# An antibody Fv against the helical face of a DUF503 domain-containing protein

A helical glutamate stands out in this site on a DUF503 domain-containing protein, because both chains of the starting antibody Fv reach it, one with a tyrosine and the other with an arginine. Every structure and every effect on binding described here is predicted by computation, not measured.

Target sequence: MKLITIKAFIGSNNKTKKLEVDKIISTVNANHEAFTLQYPVIGCWKGEVEETAVLYLSGERQKVMNTLSELKEVLDQETIAYQIENDLQLI

Starting Fv: VH: QVQLVQSGAEVKKPGASVKVSCKASGYIFLKYSLHWVRQAPGQGLEWMGYISRGDIATKYHQNFKDRVTMTRDTSISTAYMELSRLRSDDTAVYYCARNSNSTGSFLAIDYWGQGTTVTVSS VL: DIVMSQSPSSLSASVGDRVTITCKSSQSLLFSGDGLNRLAWYQQKPGKSPKLLIYWASNRASGVPDRFSGSGSGTDFTLTISSLQPEDFATYYCQQSSKGRTFGQGTKLEIK

Folding the sequences together gives this model.
């Protein structure tokens, strides 16, 4: 199985204008024992500035993509931007 | 083995509420999303909403969001769907149903309860 | 809501026939992250709970006979029964899981 590392950019809720950090953590932790979430950061999407979280997640490709799909639904996001990164190294 | 066993048939008057229970066994209850789907007599399936795994979120279809509440009690492995302000067109069989695996709510619904008939007399 | 339209609403066929049911969605069901379509097919026999046949448009669920197959991508999907059996008399539903959930209106399959 091929492992991937992603960096995902998760914006604030469109209605409340708040970053739903607890939902992000709970959703990711349901499938993954290790990840890093950096928040708050300033994101800009289609010219609108918002509080954003950056999720760093490594794992099997389908498992990572399942988590991104679930985050999109749980958070009511239309789109989640992400990048595929180099593999996570451990020492 | 996975089982979802629902409460018995209900007869209600218009304006009342109904609360259908769904007792789960054979799996780790909180690890899976649970959906509610209804079917009026002679009609198709209608998704009402779900509670996500871990109770992280609830989502209700817009047709029901003002009248439905979905909850679960993990101590007795039981989920509930309560529908208020009942109308005659709420007469249907109500199913609870679980996703096929624990990895996300976007996956197919594979395990269904036996259904609960709710009749709303006009 | 994503609208799901099935065709035909009903059909009659003989044992051994090849049967095709189509389902169209008002929006693409393809998730670009994994290239999988959020489309499932269900079989429901009278008086029974629905049974999952196909998930991700083309994957057979456990215990589903090989004669059932799914195909399609994006907005257009097909369920095929390659050699109809007497036990396949049922109503069939497609269902999207891309945004909430929506079932098609159903296709009633009657065996001549």
């Amino acid at each position: 199985m091929k492992l991937i590392t992603i960096k995902a950019f998760i914006g604030s809720n469109n209605k409340t204008k708040k970053l739903e950090v607890d939902k992000i953590i709970s959703t990711v932790n349901a499938n993954h024992e290790a990840f890093t979430l950096q928040y708050p950061v300033i994101g800009c999407w289609k010219g609108e500035v918002e509080e954003t979280a950056v999720l760093y997640l490594s794992g099997e490709r389908q498992k990572v993509m399942n988590t991104l799909s679930e985050l999109k639904e749980v958070l009511d996001q239309e789109t989640i931007a992400y990048q595929i990164e180099n593999d996570l190294q451990l020492i | 083995q996975v089982q979802l066993v629902q409460s018995g048939a209900e007869v209600k008057k218009p304006g009342a509420s109904v609360k259908v229970s769904c007792k789960a066994s054979g799996y780790i209850f909180l690890k899976y999303s649970l959906h509610w789907v209804r079917q009026a007599p002679g009609q198709g399936l209608e998704w009402m909403g779900y509670i996500s795994r871990g109770d992280i979120a609830t989502k209700y279809h817009q047709n029901f969001k003002d009248r439905v509440t979905m909850t679960r009690d993990t101590s007795i492995s039981t989920a509930y769907m309560e529908l208020s302000r009942l109308r005659s067109d709420d007469t249907a069989v109500y199913y609870c149903a679980r996703n096929s695996n624990s990895t996300g709510s976007f996956l197919a619904i594979d395990y269904w309860g036996q259904g609960t008939t709710v009749t709303v007399s006009s | 809501d994503i609208v799901m339209s099935q065709s035909p609403s009903s059909l009659s066929a003989s044992v051994g026939d090849r049967v095709t049911i189509t389902c169209k969605s008002s929006q693409s069901l393809l998730f670009s992250g994994d290239g999988l379509n959020r489309l499932a097919w269900y079989q429901q026999k009278p008086g029974k709970s629905p049974k999952l046949l196909i998930y991700w448009a083309s994957n057979r669920a456990s215990g589903v006979p090989d004669r059932f197959s799914g195909s399609g991508s994006g907005t257009d999907f097909t369920l095929t029964i390659s050699s109809l059996q007497p036990e396949d008399f049922a109503t069939y539903y497609c269902q999207q899981s891309s945004k909430g959930r929506t079932f098609g209106q159903g296709t009633k399959l009657e065996i001549k």

Numbering is sequential along each chain and follows no antibody scheme. The glutamate is target Glu73, met by heavy-chain Tyr50 and light-chain Arg101. Each trial is compared with the template, the best design up to that point, and its substitutions are carried forward only if it becomes the new template.

## The light-chain loops and CDR-H2

Trial 1 combines light-chain Asp34Ser, Leu36Trp, Arg38Ser and Arg101Gln, and is predicted to bind far more weakly. In the template, light-chain Asp34 and Arg38 hydrogen-bond to target Gln62 and Ser69 respectively, light-chain Leu36 grazes Gln62, and light-chain Arg101 forms a salt bridge with target Glu73. The variant cannot be placed reliably, but serine is probably too short for those bonds, and glutamine lacks the charge for the bridge.

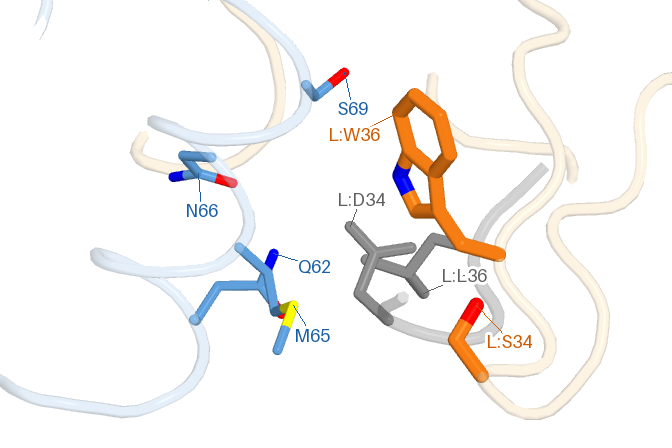
Light-chain Asp34Ser and Leu36Trp are overlaid on the template's pose, with old side chains gray, new ones orange, and target Gln62, Met65, Asn66 and Ser69 blue. Each close-up shows one of several predicted models, with close polar atoms joined by dashes; some don't hold up in repeat predictions, and the text doesn't count them.

With heavy-chain Arg53Leu and Ile56Tyr in trial 2, predicted binding is greatly reduced. Arg53 hydrogen-bonds to target Asn31 and pairs with the charge of target Glu70, while Ile56 rests against target Lys23, Ser26 and Thr27. Leucine can make neither polar contact and tyrosine may be too bulky, though the new contacts are too uncertain to confirm either idea.

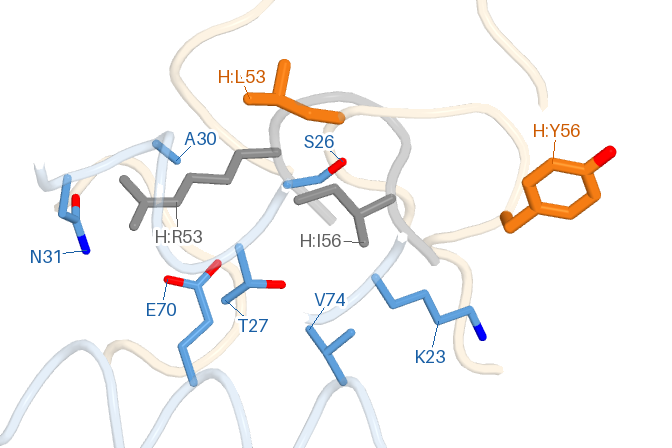
Heavy-chain Arg53Leu and Ile56Tyr are overlaid on the template's pose near target Lys23, Ser26, Thr27, Asn31 and Glu70.

## CDR-H3 and the surrounding loops

Trial 3 makes heavy-chain Asp55Asn, Thr103Val, Ala108Gly and Asp110Ala, and leaves predicted binding essentially unchanged. Val103 brushes target Asn31 and Asn66, just as the similarly shaped threonine does. The other positions have no lasting contact before or after, which may explain their tolerance.

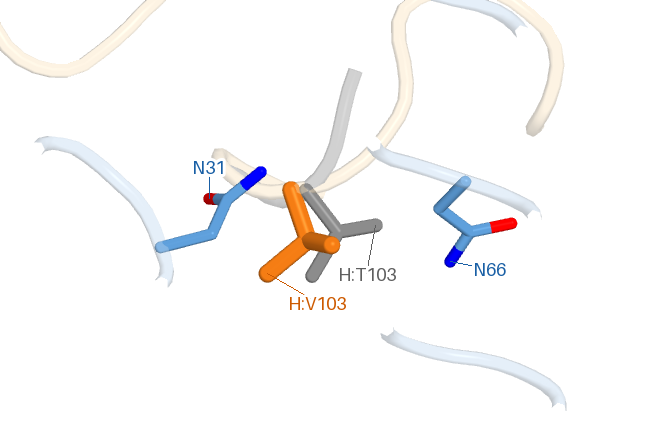
Heavy-chain Thr103Val is shown with target Asn31 and Asn66.

Heavy-chain Arg53His and Ser105Phe, in trial 4, give a variant predicted to bind much more weakly. No dependable pose emerges. Histidine is shorter than arginine and mostly neutral, so it probably cannot keep the links to target Asn31 and Glu70. Ser105 has no stable contact to lose, but a large ring there could also interfere.

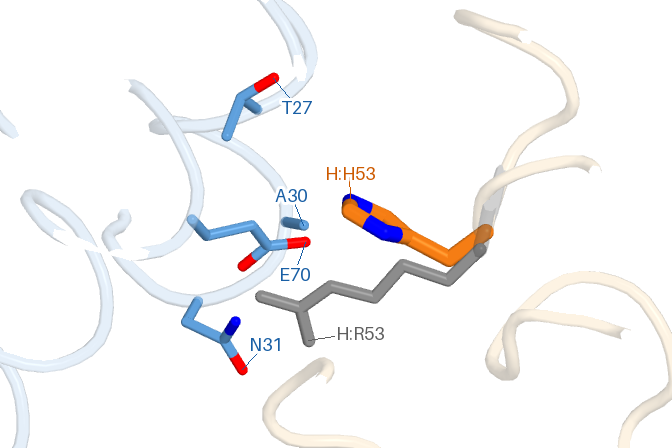
Heavy-chain Arg53His is shown with target Thr27, Ala30, Asn31 and Glu70.

Trial 5 pairs heavy-chain Ser105Gly with light-chain Lys99Arg, and predicted binding stays about the same. The glycine picks up only a faint contact with target Asn66. The arginine preserves the lysine's positive charge and its salt bridge to target Glu78.

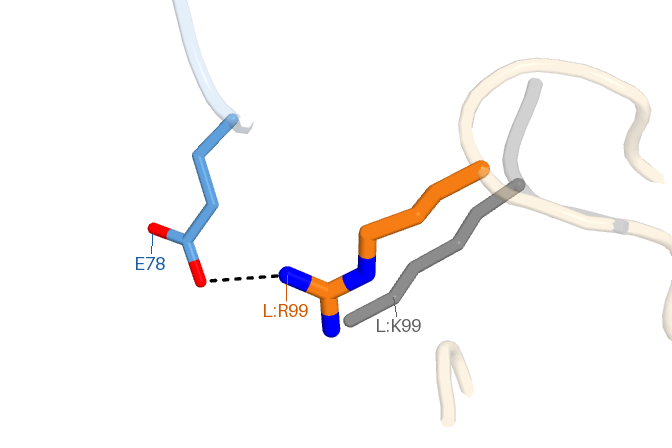
Light-chain Lys99Arg is shown with target Glu78.

In trial 6, heavy-chain Thr103Glu and light-chain Leu36Lys improve predicted binding. Where threonine only skims the surface, Glu103 forms a salt bridge with target Lys63 and a backbone hydrogen bond with target Asn31. Lys36 hydrogen-bonds to target Gln62, which a leucine side chain cannot do, and heavy-chain Phe106 settles against target Glu70. Either substitution could help by turning a marginal contact into a polar one, and both enter the template.

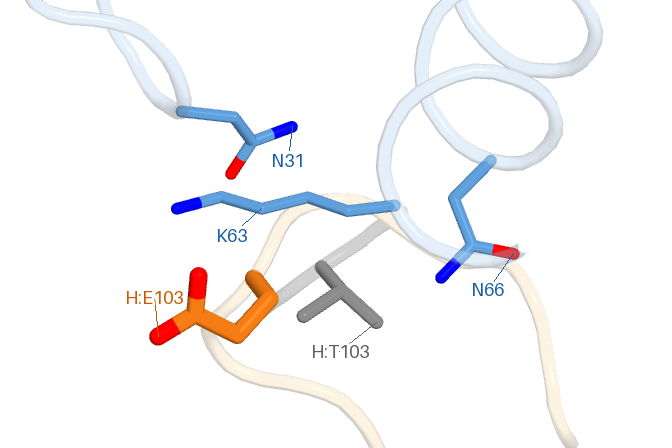
Heavy-chain Thr103Glu is shown with target Asn31, Lys63 and Asn66.

## CDR-L1 and the heavy-chain loops

Trial 7 introduces heavy-chain Ala57Trp and light-chain Gly33Tyr, and predicted binding is sharply reduced. Ala57 lies just within reach of target Lys23 and Val74, and Gly33 makes a backbone hydrogen bond with target Arg61. The variant's placement is uncertain, but these small residues may occupy spaces too tight for aromatic rings.

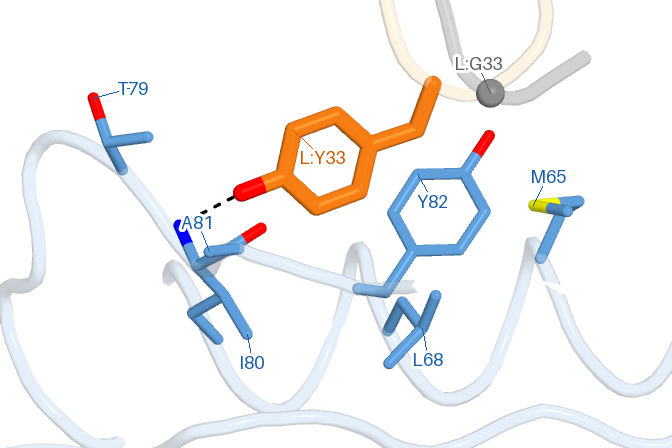
Light-chain Gly33Tyr is shown with target Met65, Leu68 and Thr79 through Tyr82.

Trial 8, with heavy-chain Tyr50Trp, Asn101Met and Glu103Asp plus light-chain Gly33Ser, is predicted to bind more weakly. Trp50 still lies against target Glu73, Ser33 keeps the bond to target Arg61, and Met101 stays unengaged. Asp103 keeps the backbone bond with target Asn31 but loses the bridge to target Lys63, plausibly because it is one carbon shorter. Light-chain Phe31 also loses contact with target Ser69, so the cost may be shared.

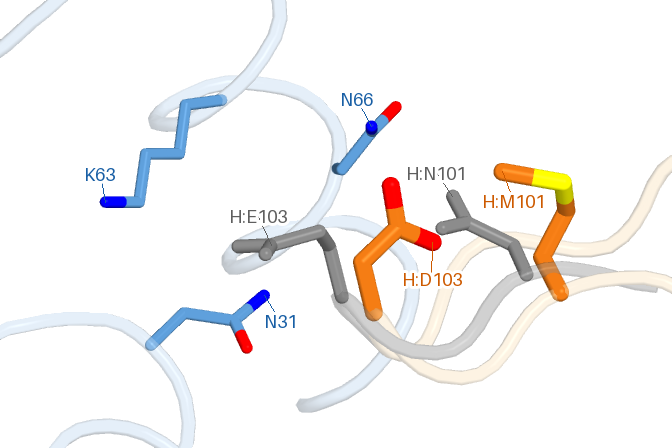
Heavy-chain Glu103Asp and Asn101Met are shown with target Asn31, Lys63 and Asn66.

Heavy-chain Glu103Leu joins light-chain Phe31Asn, Asp34Trp and Arg101Tyr in trial 9, and predicted binding is greatly reduced. The substitutions remove the charges that pair with target Lys63 and Glu73, the carboxylate that bonds to target Gln62, and the ring that covers target Met65, Leu68 and Ser69. With so much altered and no trustworthy pose, no single loss can be blamed.

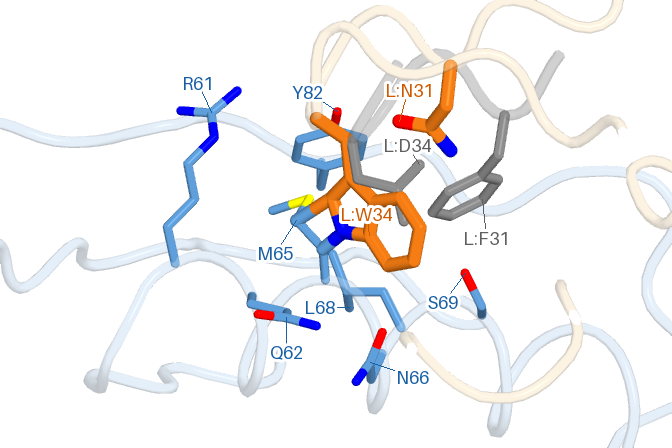
Light-chain Asp34Trp and Phe31Asn are shown with target Gln62, Met65, Leu68, Ser69 and their neighbors.

Trial 10 makes heavy-chain Lys31Asp and Ser105Ile, with predicted binding about unchanged. Position 31 holds no lasting contact with either charge. Unlike serine, Ile105 leans on target Gln62 and Asn66, but light-chain Arg38 loses its hydrogen bond to target Ser69. The gain and loss may cancel.

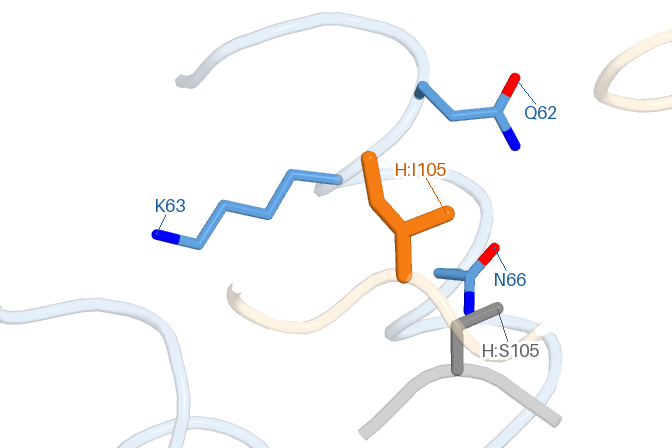
Heavy-chain Ser105Ile is shown with target Gln62, Lys63 and Asn66.

Trial 11 combines heavy-chain Ile56Leu and Gly104Ala with light-chain Gly33Ile and Trp56Asn, and is predicted to bind far more weakly. In the template, heavy-chain Ile56 fits against target Lys23, Ser26 and Thr27, light-chain Gly33 bonds to target Arg61, and the other two make only glancing contacts. The variant has no reliable pose. Crowding at light-chain position 33 would agree with trial 7, though leucine's different branching could matter too.

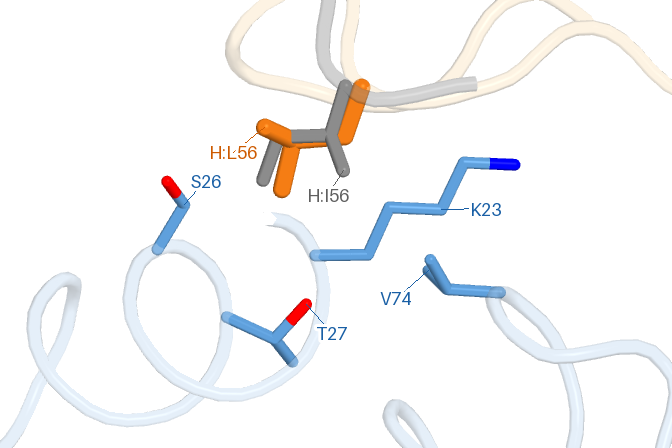
Heavy-chain Ile56Leu is shown with target Lys23, Ser26, Thr27 and Val74.

In trial 12, heavy-chain Asn101Val and Phe106Pro with light-chain Asp34Glu and Gly100Asn reduce predicted binding. Glu34 retains the contacts with target Gln62 and Met65, while Val101 and Asn100 change little at the interface. Proline gives up the phenylalanine's contact with target Glu70, and light-chain Phe31 slips off target Ser69. Lost aromatic packing is a plausible cause.

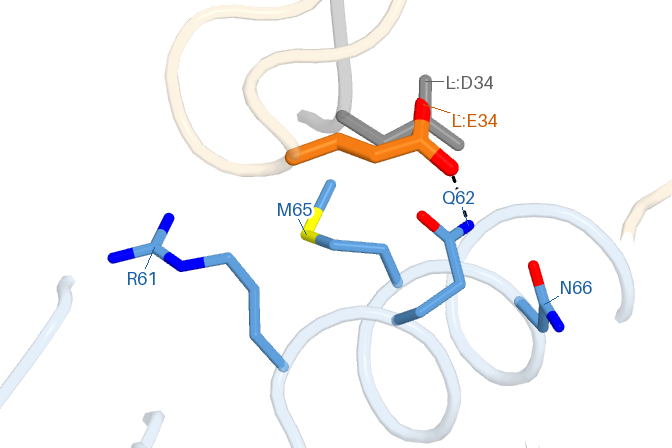
Light-chain Asp34Glu is shown with target Arg61, Gln62, Met65 and Asn66.

## The rim of the interface

Trial 13 brings together heavy-chain Lys31Ser, Thr58Ile and Gly104Asp with light-chain Ser32Pro, and is predicted to bind more tightly. The substituted residues' own contacts do not explain this: the three new heavy-chain residues hold none, and Pro32 grazes target Tyr82 as serine does. Elsewhere, heavy-chain Ala57 closes on target Val74, and heavy-chain Glu103 gains contact with target Gln62 and a backbone hydrogen bond with target Asn66. Light-chain Arg38 loses its bond to target Ser69. The benefit may come from altered loop shape, and all four substitutions enter the template.

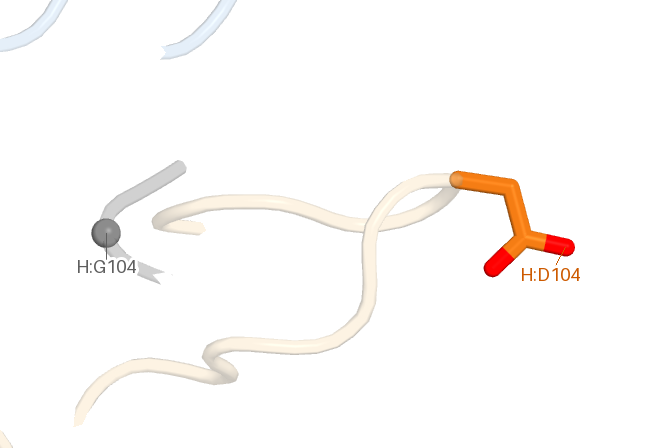
Heavy-chain Gly104Asp is shown with the earlier binder overlaid on the new pose and no target residue close enough to draw.

With heavy-chain Asp110Leu and light-chain Lys99Arg in trial 14, predicted binding is reduced. Leu110, like the aspartate, does not engage the target, and this time Arg99 loses the bridge to target Glu78. Target Gln62 gains contacts with light-chain Lys36 but loses heavy-chain Glu103. Since the same arginine is tolerated in trial 5, the leucine or the changed template may make the difference.

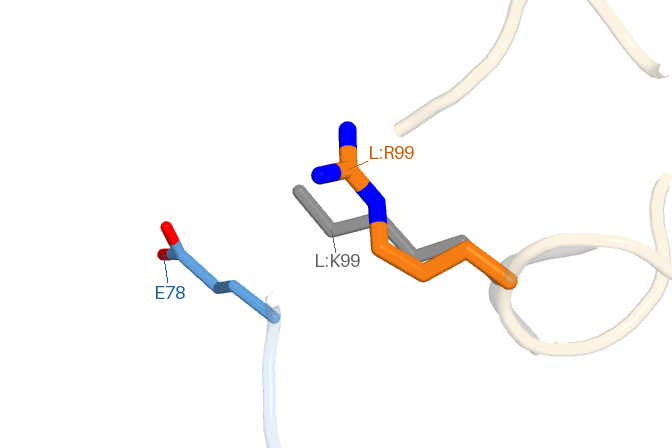
Light-chain Lys99Arg is shown with target Glu78.

Trial 15 makes heavy-chain Lys59Leu and light-chain Gly33Val, and is predicted to bind much more weakly. Lys59 hydrogen-bonds to the backbone of target Val74 and lies along target Asp76, whereas leucine rests on target Glu73. Val33 trades the backbone bond with target Arg61 for contact with target Met65 and Tyr82, and light-chain Phe31 loses Met65. The new packing apparently cannot replace what is lost, even with an added backbone bond between light-chain Ser98 and target Lys72.

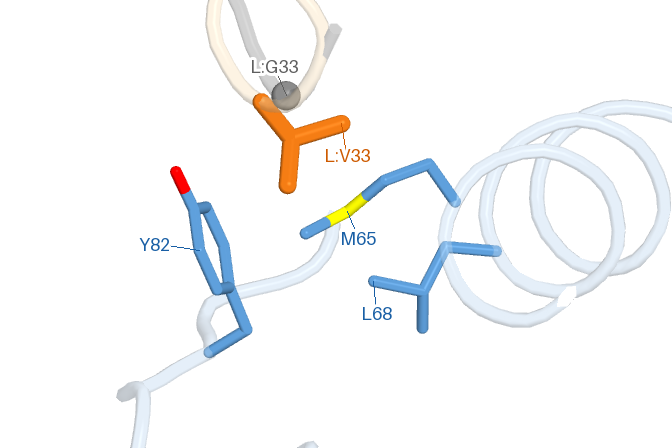
Light-chain Gly33Val is shown with target Met65, Leu68 and Tyr82.

## CDR-H3 near target Glu70

Heavy-chain Ser33Asn and Ala108Val, in trial 16, improve predicted binding. Neither position has a stable target contact before or after. However, heavy-chain Leu107 now rests against target Glu70, while heavy-chain Ala57 leaves target Val74. Either substitution may help position CDR-H3, and both enter the template.

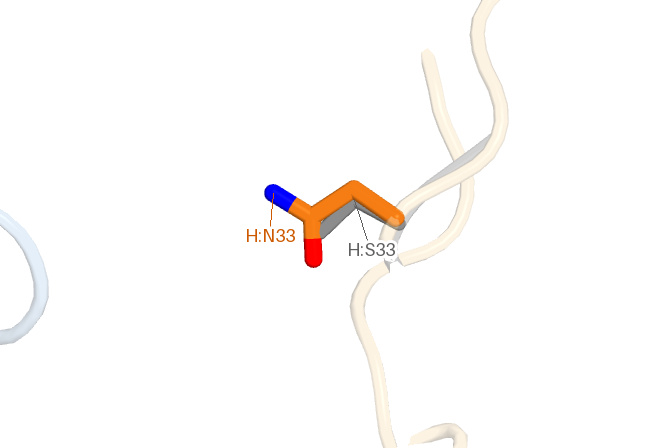
Heavy-chain Ser33Asn is shown with no target residue close enough to draw.

Trial 17 makes heavy-chain Phe106Lys and Leu107Asn, and predicted binding is greatly reduced. Phe106 covers target Asn66 and Glu70, and Leu107 also meets Glu70. Lys106 finds no lasting partner, and Asn107 only brushes target Glu73. Heavy-chain Glu103 moves away from the like charge of target Glu60 but loses its contacts with target Gln62 and Asn66. Packing against Glu70 seems to serve these positions better than offering it polar groups.

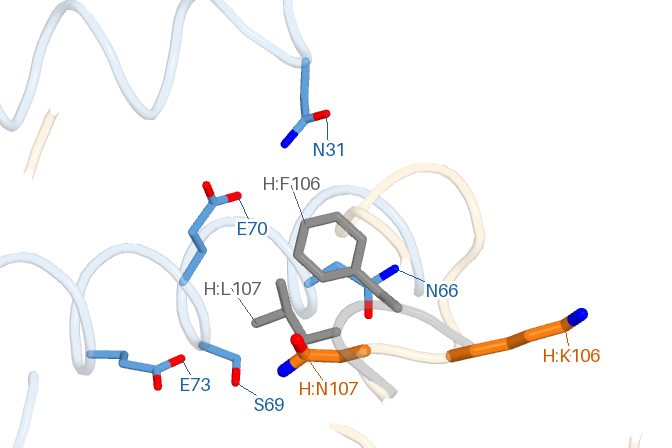
Heavy-chain Phe106Lys and Leu107Asn are shown with target Asn31, Asn66, Ser69, Glu70 and Glu73.

## The whole interface

The best design is the template from trial 16. It carries heavy-chain Lys31Ser, Ser33Asn, Thr58Ile, Thr103Glu, Gly104Asp and Ala108Val, with light-chain Ser32Pro and Leu36Lys. It is predicted to bind far more tightly than the starting Fv, with moderate confidence in the modelled interface.

Final Fv: VH: QVQLVQSGAEVKKPGASVKVSCKASGYIFLSYNLHWVRQAPGQGLEWMGYISRGDIAIKYHQNFKDRVTMTRDTSISTAYMELSRLRSDDTAVYYCARNSNSEDSFLVIDYWGQGTTVTVSS VL: DIVMSQSPSSLSASVGDRVTITCKSSQSLLFPGDGKNRLAWYQQKPGKSPKLLIYWASNRASGVPDRFSGSGSGTDFTLTISSLQPEDFATYYCQQSSKGRTFGQGTKLEIK

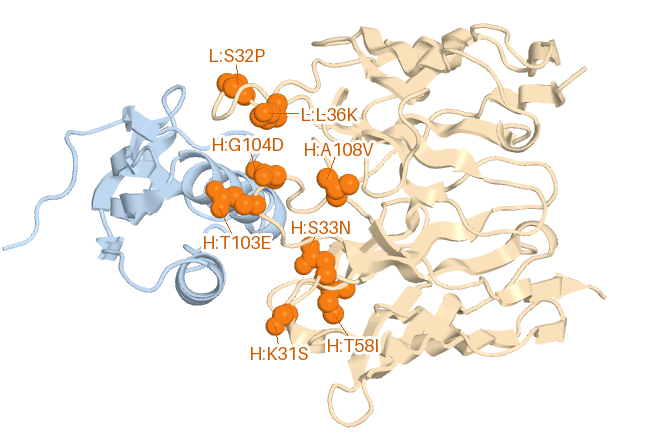
The final complex is shown with the target pale blue, the binder pale orange, and side chains that differ from the start as orange spheres.

The predictions favor positive partners for the target's acidic residues: heavy-chain Arg53 for Glu70, light-chain Arg101 for Glu73 and heavy-chain Lys59 for Asp76. They also favor glutamate at heavy-chain position 103, though perhaps not for charge alone. In the final model it lies against target Gln62 and Lys63 and makes a backbone bond with target Asn66, but lacks the earlier salt bridge and sits near target Glu60.

For packing, the favored side chains are aromatic or nonpolar: heavy-chain Tyr50 on target Glu73, heavy-chain Ile56 on target Lys23 and Ser26, heavy-chain Phe106 and Leu107 on target Glu70, and light-chain Phe31 across target Met65, Leu68 and Ser69. Light-chain Trp56 lies against target Gln62, which also hydrogen-bonds to light-chain Asp34. Glycine is preferred at light-chain position 33, beside target Arg61.

Every trial changes several residues, so these preferences are inferences. The predictions argue against bulk at light-chain position 33, removing the positive anchors, or making heavy-chain positions 106 and 107 polar. They favor keeping that core intact and varying the loop residues around it that make little or no contact.